# Side-chain swaps in an antibody Fv directed at the toxin HicA

## The starting design

The starting design was an antibody Fv of 224 residues, placed against the toxin HicA from Sphingomonadales, whose sequence here may cover only one domain. All structures and binding effects were computed, and none was measured.

Target: MTKIGKLYASVLTNPGGTLNFRDFERLVLAAGFVLMRIRGSHRAYRHAAADRLLVIQPRGKEAKPYQVREFLDMIEEYQLTVED

Starting design: VH: QVQLLESGAVLARPGTSVKISCKASGFTLTNYFIHWVKQRPGQGLEWIGGNYARAGVTMYDPKFQGRVTITADTSTSTVFMELSSLRSEDTAVYYCARQLTLRFRYWGQGTLVTVSS VL: DIQMTQSPSSLSASVGDRVTITCKASQDISKWVSWYQQKPEKAPKSLIYYANNLADGVPSRFSGSGSGTDYTLTISSLQPEDFATYYCLQDYKTPFTFGGGTKVEIK

The two are predicted to dock like this:
């Protein structure tokens, strides 16, 4: 299993690269988001410091690039921390 | 208040090494990439490399690979850049910059390194 | 490596003018471009990220646009404090690369 910190660093330095959806969810959880509900393929996540949800879904086995970008934007906006 | 404070200007001779520092305050160093950016006098910006201390990840532009070493000391919240085998074209201001995710939001004041020919 | 070709290298404009600066990437960078302002003897300042997002505290006269390989920074009505050098940066993949810069001078 890839260490979560190294996975995060790879996303930060190559955000245009391919990211497996399970790995994306591991990052979302490591950033302190909590899964609220699943509707079909959509997964809605909440964070205690944030006033909006992060809603993600896979594209096949991959994360959608614009959802990864939205996740990174929420980290920046709410000054979230990714914990190992 | 977020701050990156760089070490003072350096005058060095060709063929020697220089090590400059970037001290972080107002944030936890391990949560961020710290990047180094070179700017020669009157010239543009050039990315050197970066460090993500939480995971021990360091990356370099291949143009600097082998001459640059970027390290972090989390106990003092300080990132270092060491440049070896100095040449006249290494005369520049060296900035450190903090990336949380999408941009280099905070920058140090820059360290002038002068290599006398 | 991704090359960022920025143009023009310099320009002179009057207060109130619309200023357009362009960056062309050597490959598709999917909007992973940011723009920085640098005044003499100062560190760069973040203006725009992810092609069109305005950084906090940046006046609304600044805007970014583009997709694929072609990106633009626009100043809708140039002000005296906008005298500076502007840089694009591709942050799509390492090594990160800056454009060559555009020096904006007030007439």
């Amino acid at each position: 299993m890839t260490k979560i910190g190294k996975l995060y660093a790879s996303v930060l330095t190559n955000p245009g690269g391919t990211l497996n959806f399970r790995d994306f969810e591991r990052l979302v959880l490591a950033a302190g988001f909590v899964l609220m509900r699943i509707r079909g393929s959509h997964r809605a996540y909440r964070h205690a410091a944030a006033d909006r949800l992060l809603v993600i879904q896979p594209r096949g086995k991959e994360a959608k690039p614009y959802q990864v970008r939205e996740f990174l934007d929420m980290i920046e906006e709410y000054q979230l921390t990714v914990e190992d | 208040q977020v701050q990156l404070l760089e070490s003072g200007a350096v005058l060095a001779r060709p063929g020697t090494s220089v090590k400059i520092s970037c001290k972080a305050s107002g944030f936890t160093l391990t949560n961020y990439f710290i990047h180094w950016v070179k700017q020669r006098p009157g010239q543009g910006l050039e990315w050197i490399g970066g460090n993500y201390a939480r995971a021990g990840v360091t990356m370099y532009d291949p143009k600097f690979q082998g001459r640059v070493t970027i390290t972090a000391d989390t106990s003092t919240s300080t990132v270092f850049m060491e440049l070896s085998s100095l040449r006249s074209e290494d005369t520049a201001v060296y900035y450190c910059a903090r990336q949380l995710t999408l941009r280099f939001r905070y920058w140090g004041q820059g360290t002038l390194v002068t290599v006398s020919s | 490596d991704i090359q960022m070709t920025q143009s023009p290298s310099s320009l002179s404009a009057s207060v109130g003018d619309r200023v357009t600066i362009t960056c062309k990437a050597s490959q598709d960078i999917s909007k992973w471009v940011s723009w920085y302002q640098q005044k003499p003897e100062k560190a760069p300042k973040s203006l725009i990220y992810y092609a069109n997002n305005l950084a906090d505290g940046v006046p609304s006269r600044f805007s970014g646009s583009g997709s694929g390989t072609d990106y633009t920074l626009t100043i809708s009505s140039l002000q005296p404090e906008d005298f500076a050098t502007y840089y694009c940066l591709q942050d799509y993949k390492t090594p990160f690369t800056f454009g060559g810069g555009t020096k904006v001078e007030i007439k």

Numbering runs sequentially along each chain. Binder residues carry HC (heavy chain) or LC (light chain), and unlabelled residues belong to the target.

The Fv straddled two helical stretches of HicA. HC Phe33 and CDR-H2 covered the first, from Gly5 to Thr13, while CDR-H3 lay along the second, around Leu72 to Glu76. The LC met Arg69, Thr13 and the loop from Asn14 to Gly16. HC Asn31 and HC Arg54 reached the target's C-terminal tail. A script chose the swaps, and each round was compared with the baseline, the best design up to that point.

## Round 1: HC T101Y

HC Thr101, in CDR-H3, nestled against Leu12, Leu72 and Ile75 and hydrogen-bonded to Glu76 and the Leu72 backbone. With tyrosine there, the design was predicted to bind far worse, and the baseline stood. The variant could not be placed reliably on the target, so no new contacts could be assigned. The large ring probably did not fit a site that had closely enclosed a small, polar side chain.

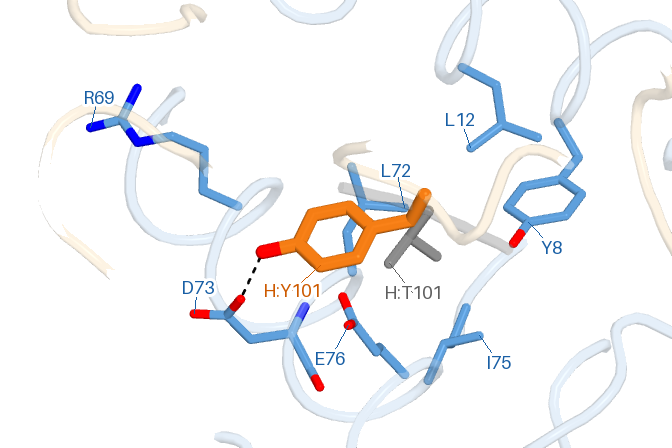
HC T101Y near target Leu12, Leu72, Ile75 and Glu76, with the old side chain in gray, the new one in orange and target residues in blue. In every panel, a dashed line is a polar contact in that particular model; a bond that most other predictions lack is treated as absent in the text.

## Round 2: LC Y49N + LC F96Y

LC Tyr49, a framework residue, grazed Asp73, and LC Phe96 in CDR-L3 rested on Thr13. The pair was predicted to be neutral and was not kept. LC Asn49 made no consistent contact, while LC Tyr96 traded its contact with Thr13 for a hydrogen bond to the Leu12 backbone. HC Leu102 also lost Leu72, and HC Arg54 met Asp84. Gains and losses may have cancelled.

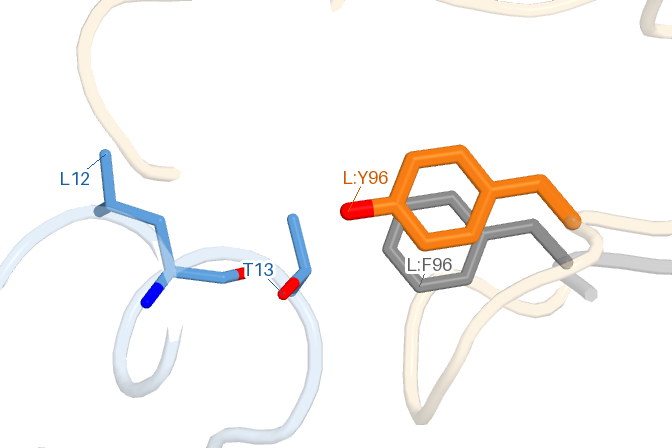
LC F96Y beside target Leu12 and Thr13.

## Round 3: LC F96W

LC Phe96, still resting on Thr13, was swapped alone for tryptophan. This design outperformed the baseline in silico and replaced it. LC Trp96 kept the Thr13 contact and added a hydrogen bond to that residue's backbone. Nearby, LC Thr94 shifted its hydrogen bonding from Thr13 to Asn14. An indole offers both a broad face and an NH donor, which probably suited the end of a helix, where backbone carbonyls are exposed.

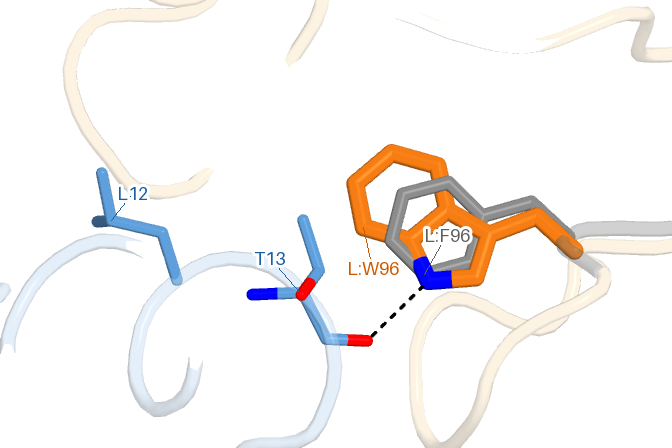
LC F96W beside target Leu12 and Thr13.

## Round 4: HC F33L + HC R54H

HC Phe33 in CDR-H1 covered Ala9, Leu12 and Thr13, and HC Arg54 in CDR-H2 now formed a salt bridge with Asp84. The modelled interface was essentially unchanged in quality, so the baseline remained. HC Leu33 reached only Leu12, and HC His54 merely brushed Thr2, Gly5 and Asp84. Neither the aromatic ring nor this salt bridge appeared essential.

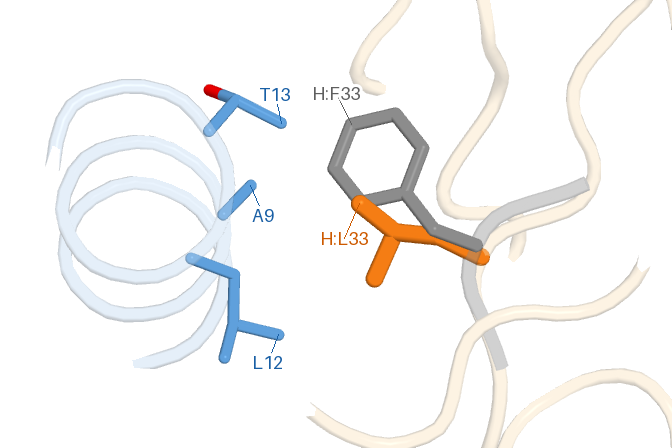
HC F33L facing target Ala9, Leu12 and Thr13.

## Round 5: HC R105Y + LC T94D

HC Arg105 in CDR-H3 lightly touched Glu76 and Gln79. LC Thr94 in CDR-L3 lay against Thr13 and hydrogen-bonded to Asn14. The variant was far inferior by the score and was dropped.

HC Tyr105 held no lasting contact. LC Asp94 bonded to Asn14 and the Thr13 backbone but no longer packed against Thr13. HC Tyr32 gained a bond to Gln79, while CDR-H2 lost contacts with Gly5 and Lys6. Removing a positive charge near Glu76 or placing a carboxylate in the interface could each have been costly, but the two were not separated.

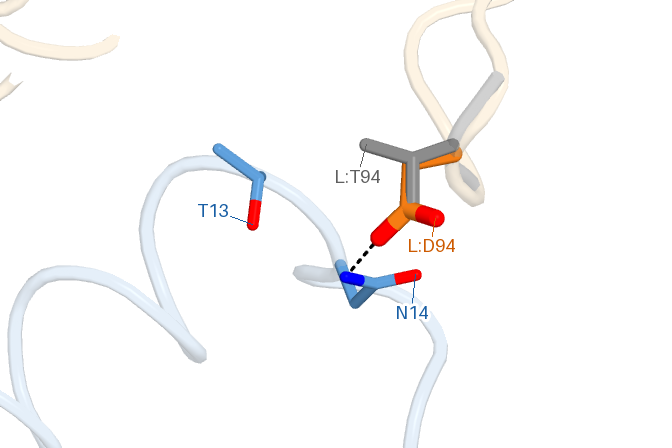
LC T94D beside target Thr13 and Asn14.

## Round 6: LC Y92F

LC Tyr92 in CDR-L3 leaned on Gly16. Removing its hydroxyl was predicted to be neutral, and the tyrosine stayed. LC Phe92 made the same contact, suggesting that the hydroxyl contributed little.

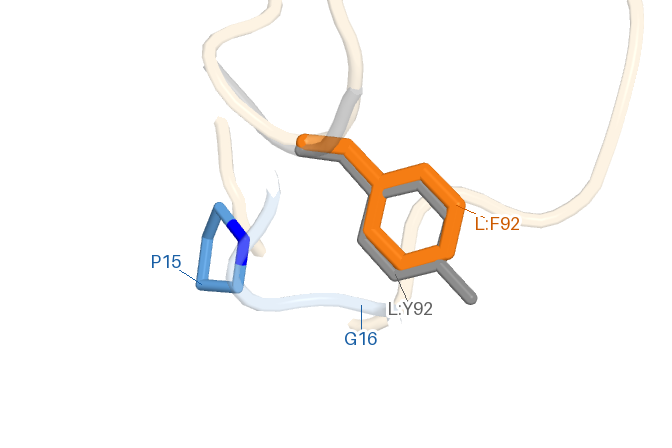
LC Y92F next to target Pro15 and Gly16.

## Round 7: HC V57M

HC Val57 in CDR-H2 sat against Lys6 and Ala9. The methionine variant underperformed in silico and was set aside. HC Met57 touched the same two residues, so the contacts did not explain the decline. A longer, more flexible side chain may have cost more to order while gaining nothing.

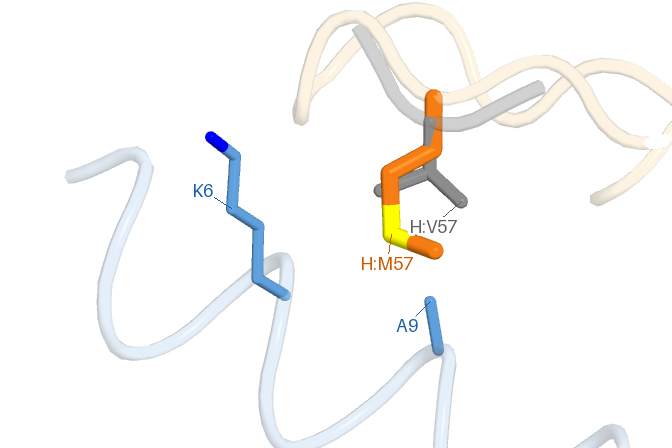
HC V57M against target Lys6 and Ala9.

## Round 8: HC R103S

HC Arg103 in CDR-H3 formed a salt bridge with Glu76. Its replacement by serine was predicted to be deleterious, and the baseline held. HC Ser103 did not engage the target, and contacts from HC Ala55 to Lys6 and HC Leu100 to Gln79 lapsed, although HC Asn31 gained a hydrogen bond to Thr81. Serine probably lacked the reach and charge to complement this acidic helix face.

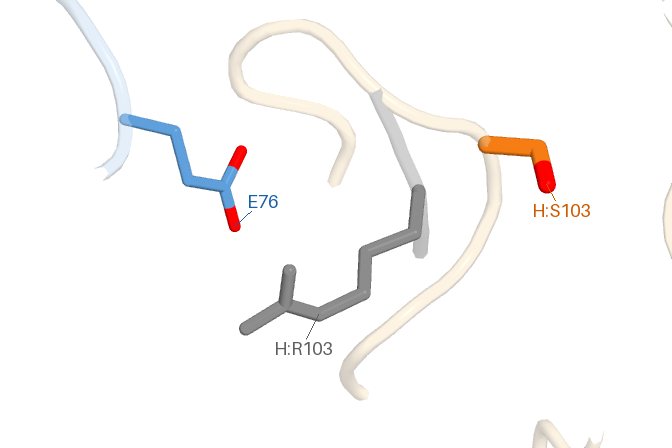
HC R103S near target Glu76.

## Round 9: HC R54K + LC Y92N

HC Arg54 was paired with Asp84, and LC Tyr92 leaned on Gly16. The double swap was predicted to bind better and became the baseline.

HC Lys54 formed a salt bridge with Glu83 and a hydrogen bond to the Val82 backbone. LC Asn92 made a main-chain hydrogen bond with Gly16. LC Lys93 gained contact with Asn14, while LC Thr94 lost one bond to it. Lysine may have fitted the acidic tail more closely, and the smaller asparagine may have let two backbones approach, but neither swap was tested alone.

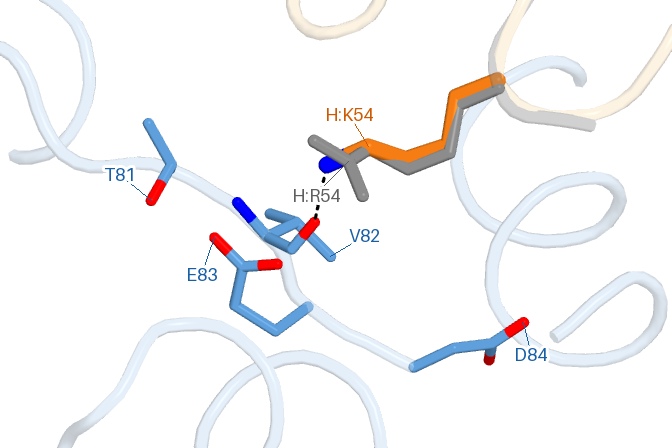
HC R54K alongside target Thr81, Val82, Glu83 and Asp84.

## Round 10: HC T101V

HC Thr101 still combined nonpolar contacts with hydrogen bonds to Leu72 and Glu76. With valine, the modelled interface deteriorated, and the swap was rejected. HC Val101 touched Leu12, Leu72, Ile75 and Glu76 but formed no hydrogen bonds. HC Phe33 also lost Leu12, and HC Leu100 lost Ile75. Since valine has nearly threonine's shape, the missing hydroxyl was the likely cause.

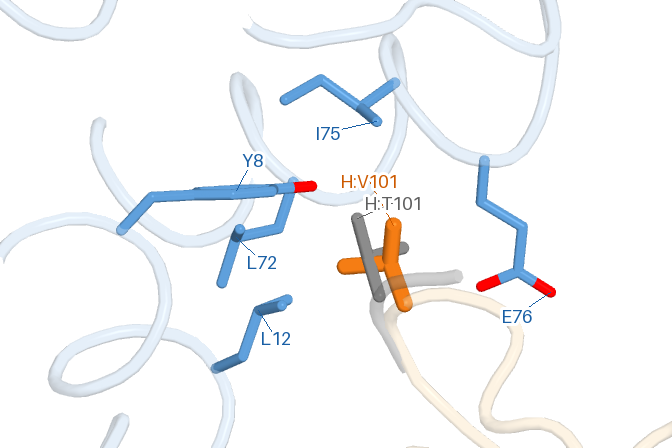
HC T101V among target Leu12, Leu72, Ile75 and Glu76.

## Round 11: HC F33V + LC K93E

HC Phe33 covered Ala9, Leu12 and Thr13, and LC Lys93 in CDR-L3 lay against Asn14. The variant was level with the baseline by the score and was not adopted. HC Val33 only skimmed Leu12, as LC Glu93 did Thr13 and Asn14. LC Thr94 regained its bond to Asn14 and HC Lys54 reached Asp84, while HC Ala55 lost Lys6. As in round 4, the ring at HC position 33 seemed dispensable.

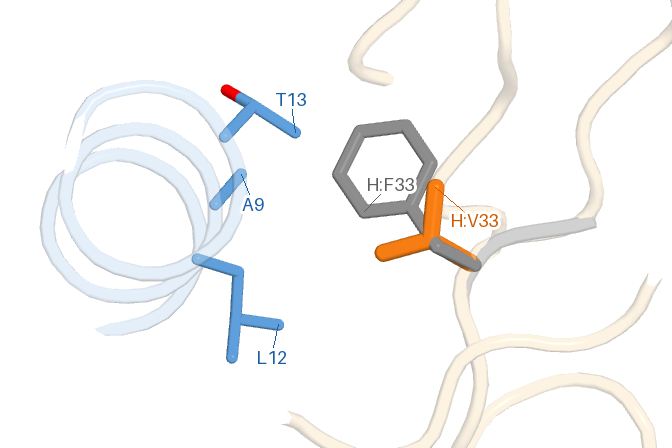
HC F33V facing target Ala9, Leu12 and Thr13.

## Round 12: HC F33V + LC D91K

The same swap of HC Phe33, over Ala9, Leu12 and Thr13, was combined with a charge reversal at LC Asp91, which grazed Thr13 and Pro15 from CDR-L3. This design was superior by the score and was carried forward.

Both new side chains made only marginal contact, HC Val33 with Leu12 and LC Lys91 with Thr13 and Pro15. HC Tyr32 gained a hydrogen bond to Gln79, LC Thr94 regained one to Asn14, and HC Ala55 lost Lys6. The contrast with round 11 pointed toward the LC swap, but that round also carried LC K93E, so credit remained uncertain. Direct contacts did not explain the gain.

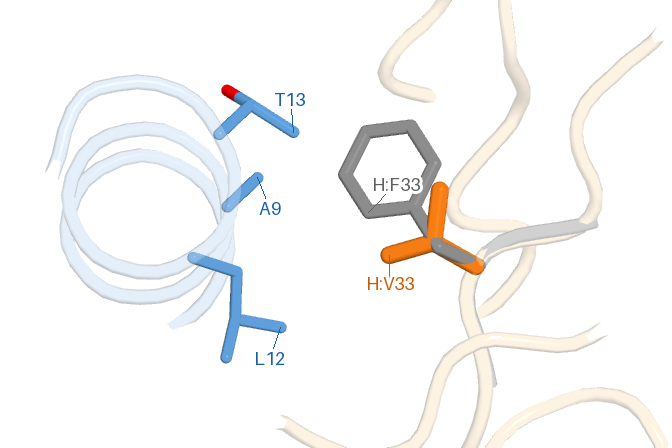
HC F33V with target Ala9, Leu12 and Thr13.

## Round 13: HC T101D

HC Thr101, held among Leu12, Leu72, Ile75 and Glu76, was swapped for aspartate. The change was predicted to be strongly deleterious and was discarded. HC Asp101 touched Leu72 and Glu76, lost the hydrogen bonds, and placed its negative charge close to Asp73 and Glu76. Neighbouring contacts with Leu72 and Gln79 also disappeared. Charge repulsion probably compounded the loss of threonine's fit.

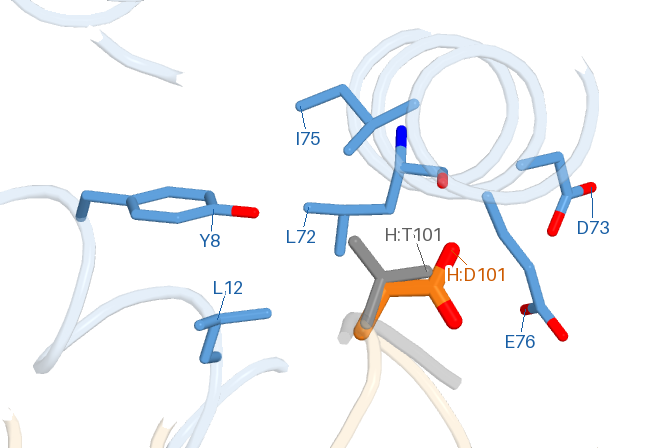
HC T101D near target Leu72, Asp73 and Glu76.

## Round 14: HC Y52T + HC L100M

HC Tyr52 in CDR-H2 spanned Gly5, Tyr8 and Ala9, and HC Leu100 in CDR-H3 contacted Ile75, Glu76 and Gln79. The variant was predicted to bind worse, leaving the baseline in place. HC Met100 kept all of leucine's partners, but HC Thr52 reached only Ala9, and CDR-H1 lost Gln79 and Thr81. Reduced coverage of the first helix was a plausible cause, though not an isolated one.

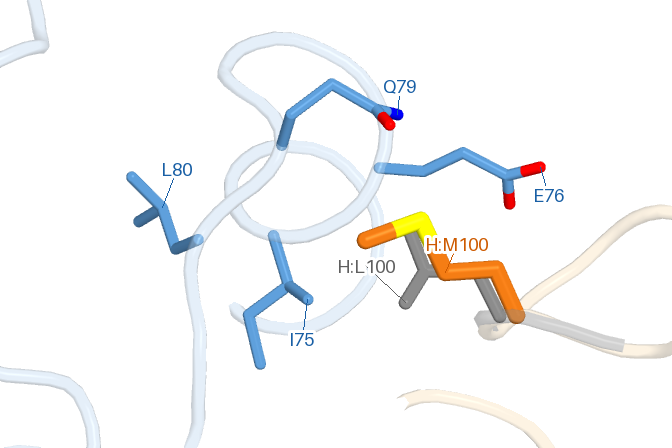
HC L100M against target Ile75, Glu76 and Gln79.

## Round 15: HC Y52V + HC L100T

HC Tyr52, over Gly5, Tyr8 and Ala9, and HC Leu100, against Ile75, Glu76 and Gln79, were both shortened. The design underperformed by a wide margin in silico and was not retained. HC Val52 touched only Ala9 and HC Thr100 only Glu76. The Glu83 salt bridge, the Gln79 hydrogen bond and the contact from HC Val57 to Ala9 also went. The steeper decline than in round 14 was consistent with losing nonpolar coverage on both helices at once.

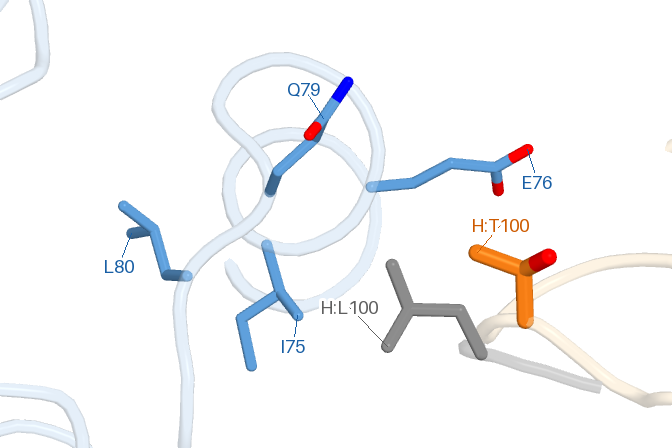
HC L100T near target Ile75, Glu76 and Gln79.

## The final design

The best design came from round 12 and carried HC F33V + HC R54K + LC D91K + LC Y92N + LC F96W. It was predicted to bind far better than the start, with a confidently modelled interface.

Final design: VH: QVQLLESGAVLARPGTSVKISCKASGFTLTNYVIHWVKQRPGQGLEWIGGNYAKAGVTMYDPKFQGRVTITADTSTSTVFMELSSLRSEDTAVYYCARQLTLRFRYWGQGTLVTVSS VL: DIQMTQSPSSLSASVGDRVTITCKASQDISKWVSWYQQKPEKAPKSLIYYANNLADGVPSRFSGSGSGTDYTLTISSLQPEDFATYYCLQKNKTPWTFGGGTKVEIK

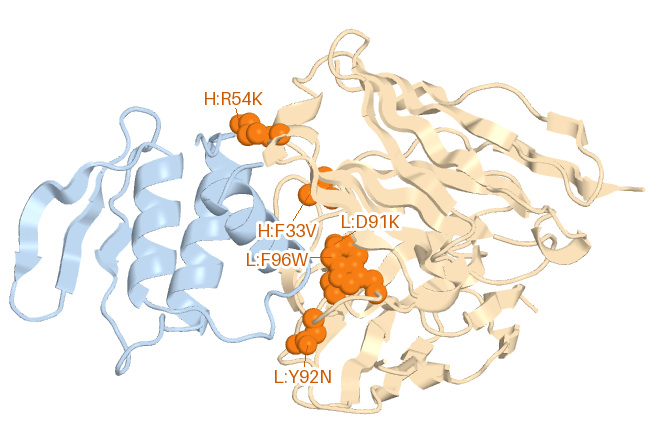
The whole final complex, with the target in pale blue, the binder in pale orange and side chains that differ from the start as orange spheres.

## What HicA wants from a binder

The predictions favored a small, hydroxyl-bearing residue at the core, where HC Thr101 sat among Leu12, Leu72 and Ile75 and bonded to Glu76. Bulky, purely nonpolar and acidic replacements all fared worse. Around it, paired swaps suggested a need for an aromatic ring at HC 52, over Gly5, Tyr8 and Ala9, and a sizeable nonpolar side chain at HC 100. Compact valine was preferred to methionine at HC 57.

Positive residues suited the acidic patches in these models: HC Arg103 beside Glu76, although it ended in simple contact rather than a salt bridge, and probably HC Lys54 beside Glu83. Along Thr13 to Gly16, the predictions favored hydrogen bonds to exposed backbone, most clearly from LC Trp96 and possibly from LC Asn92. HC 33 tolerated smaller side chains. Overall, the models argued against crowding HC 101, bringing negative charge near Asp73 and Glu76, and shrinking the side chains at HC 52 and HC 100 together.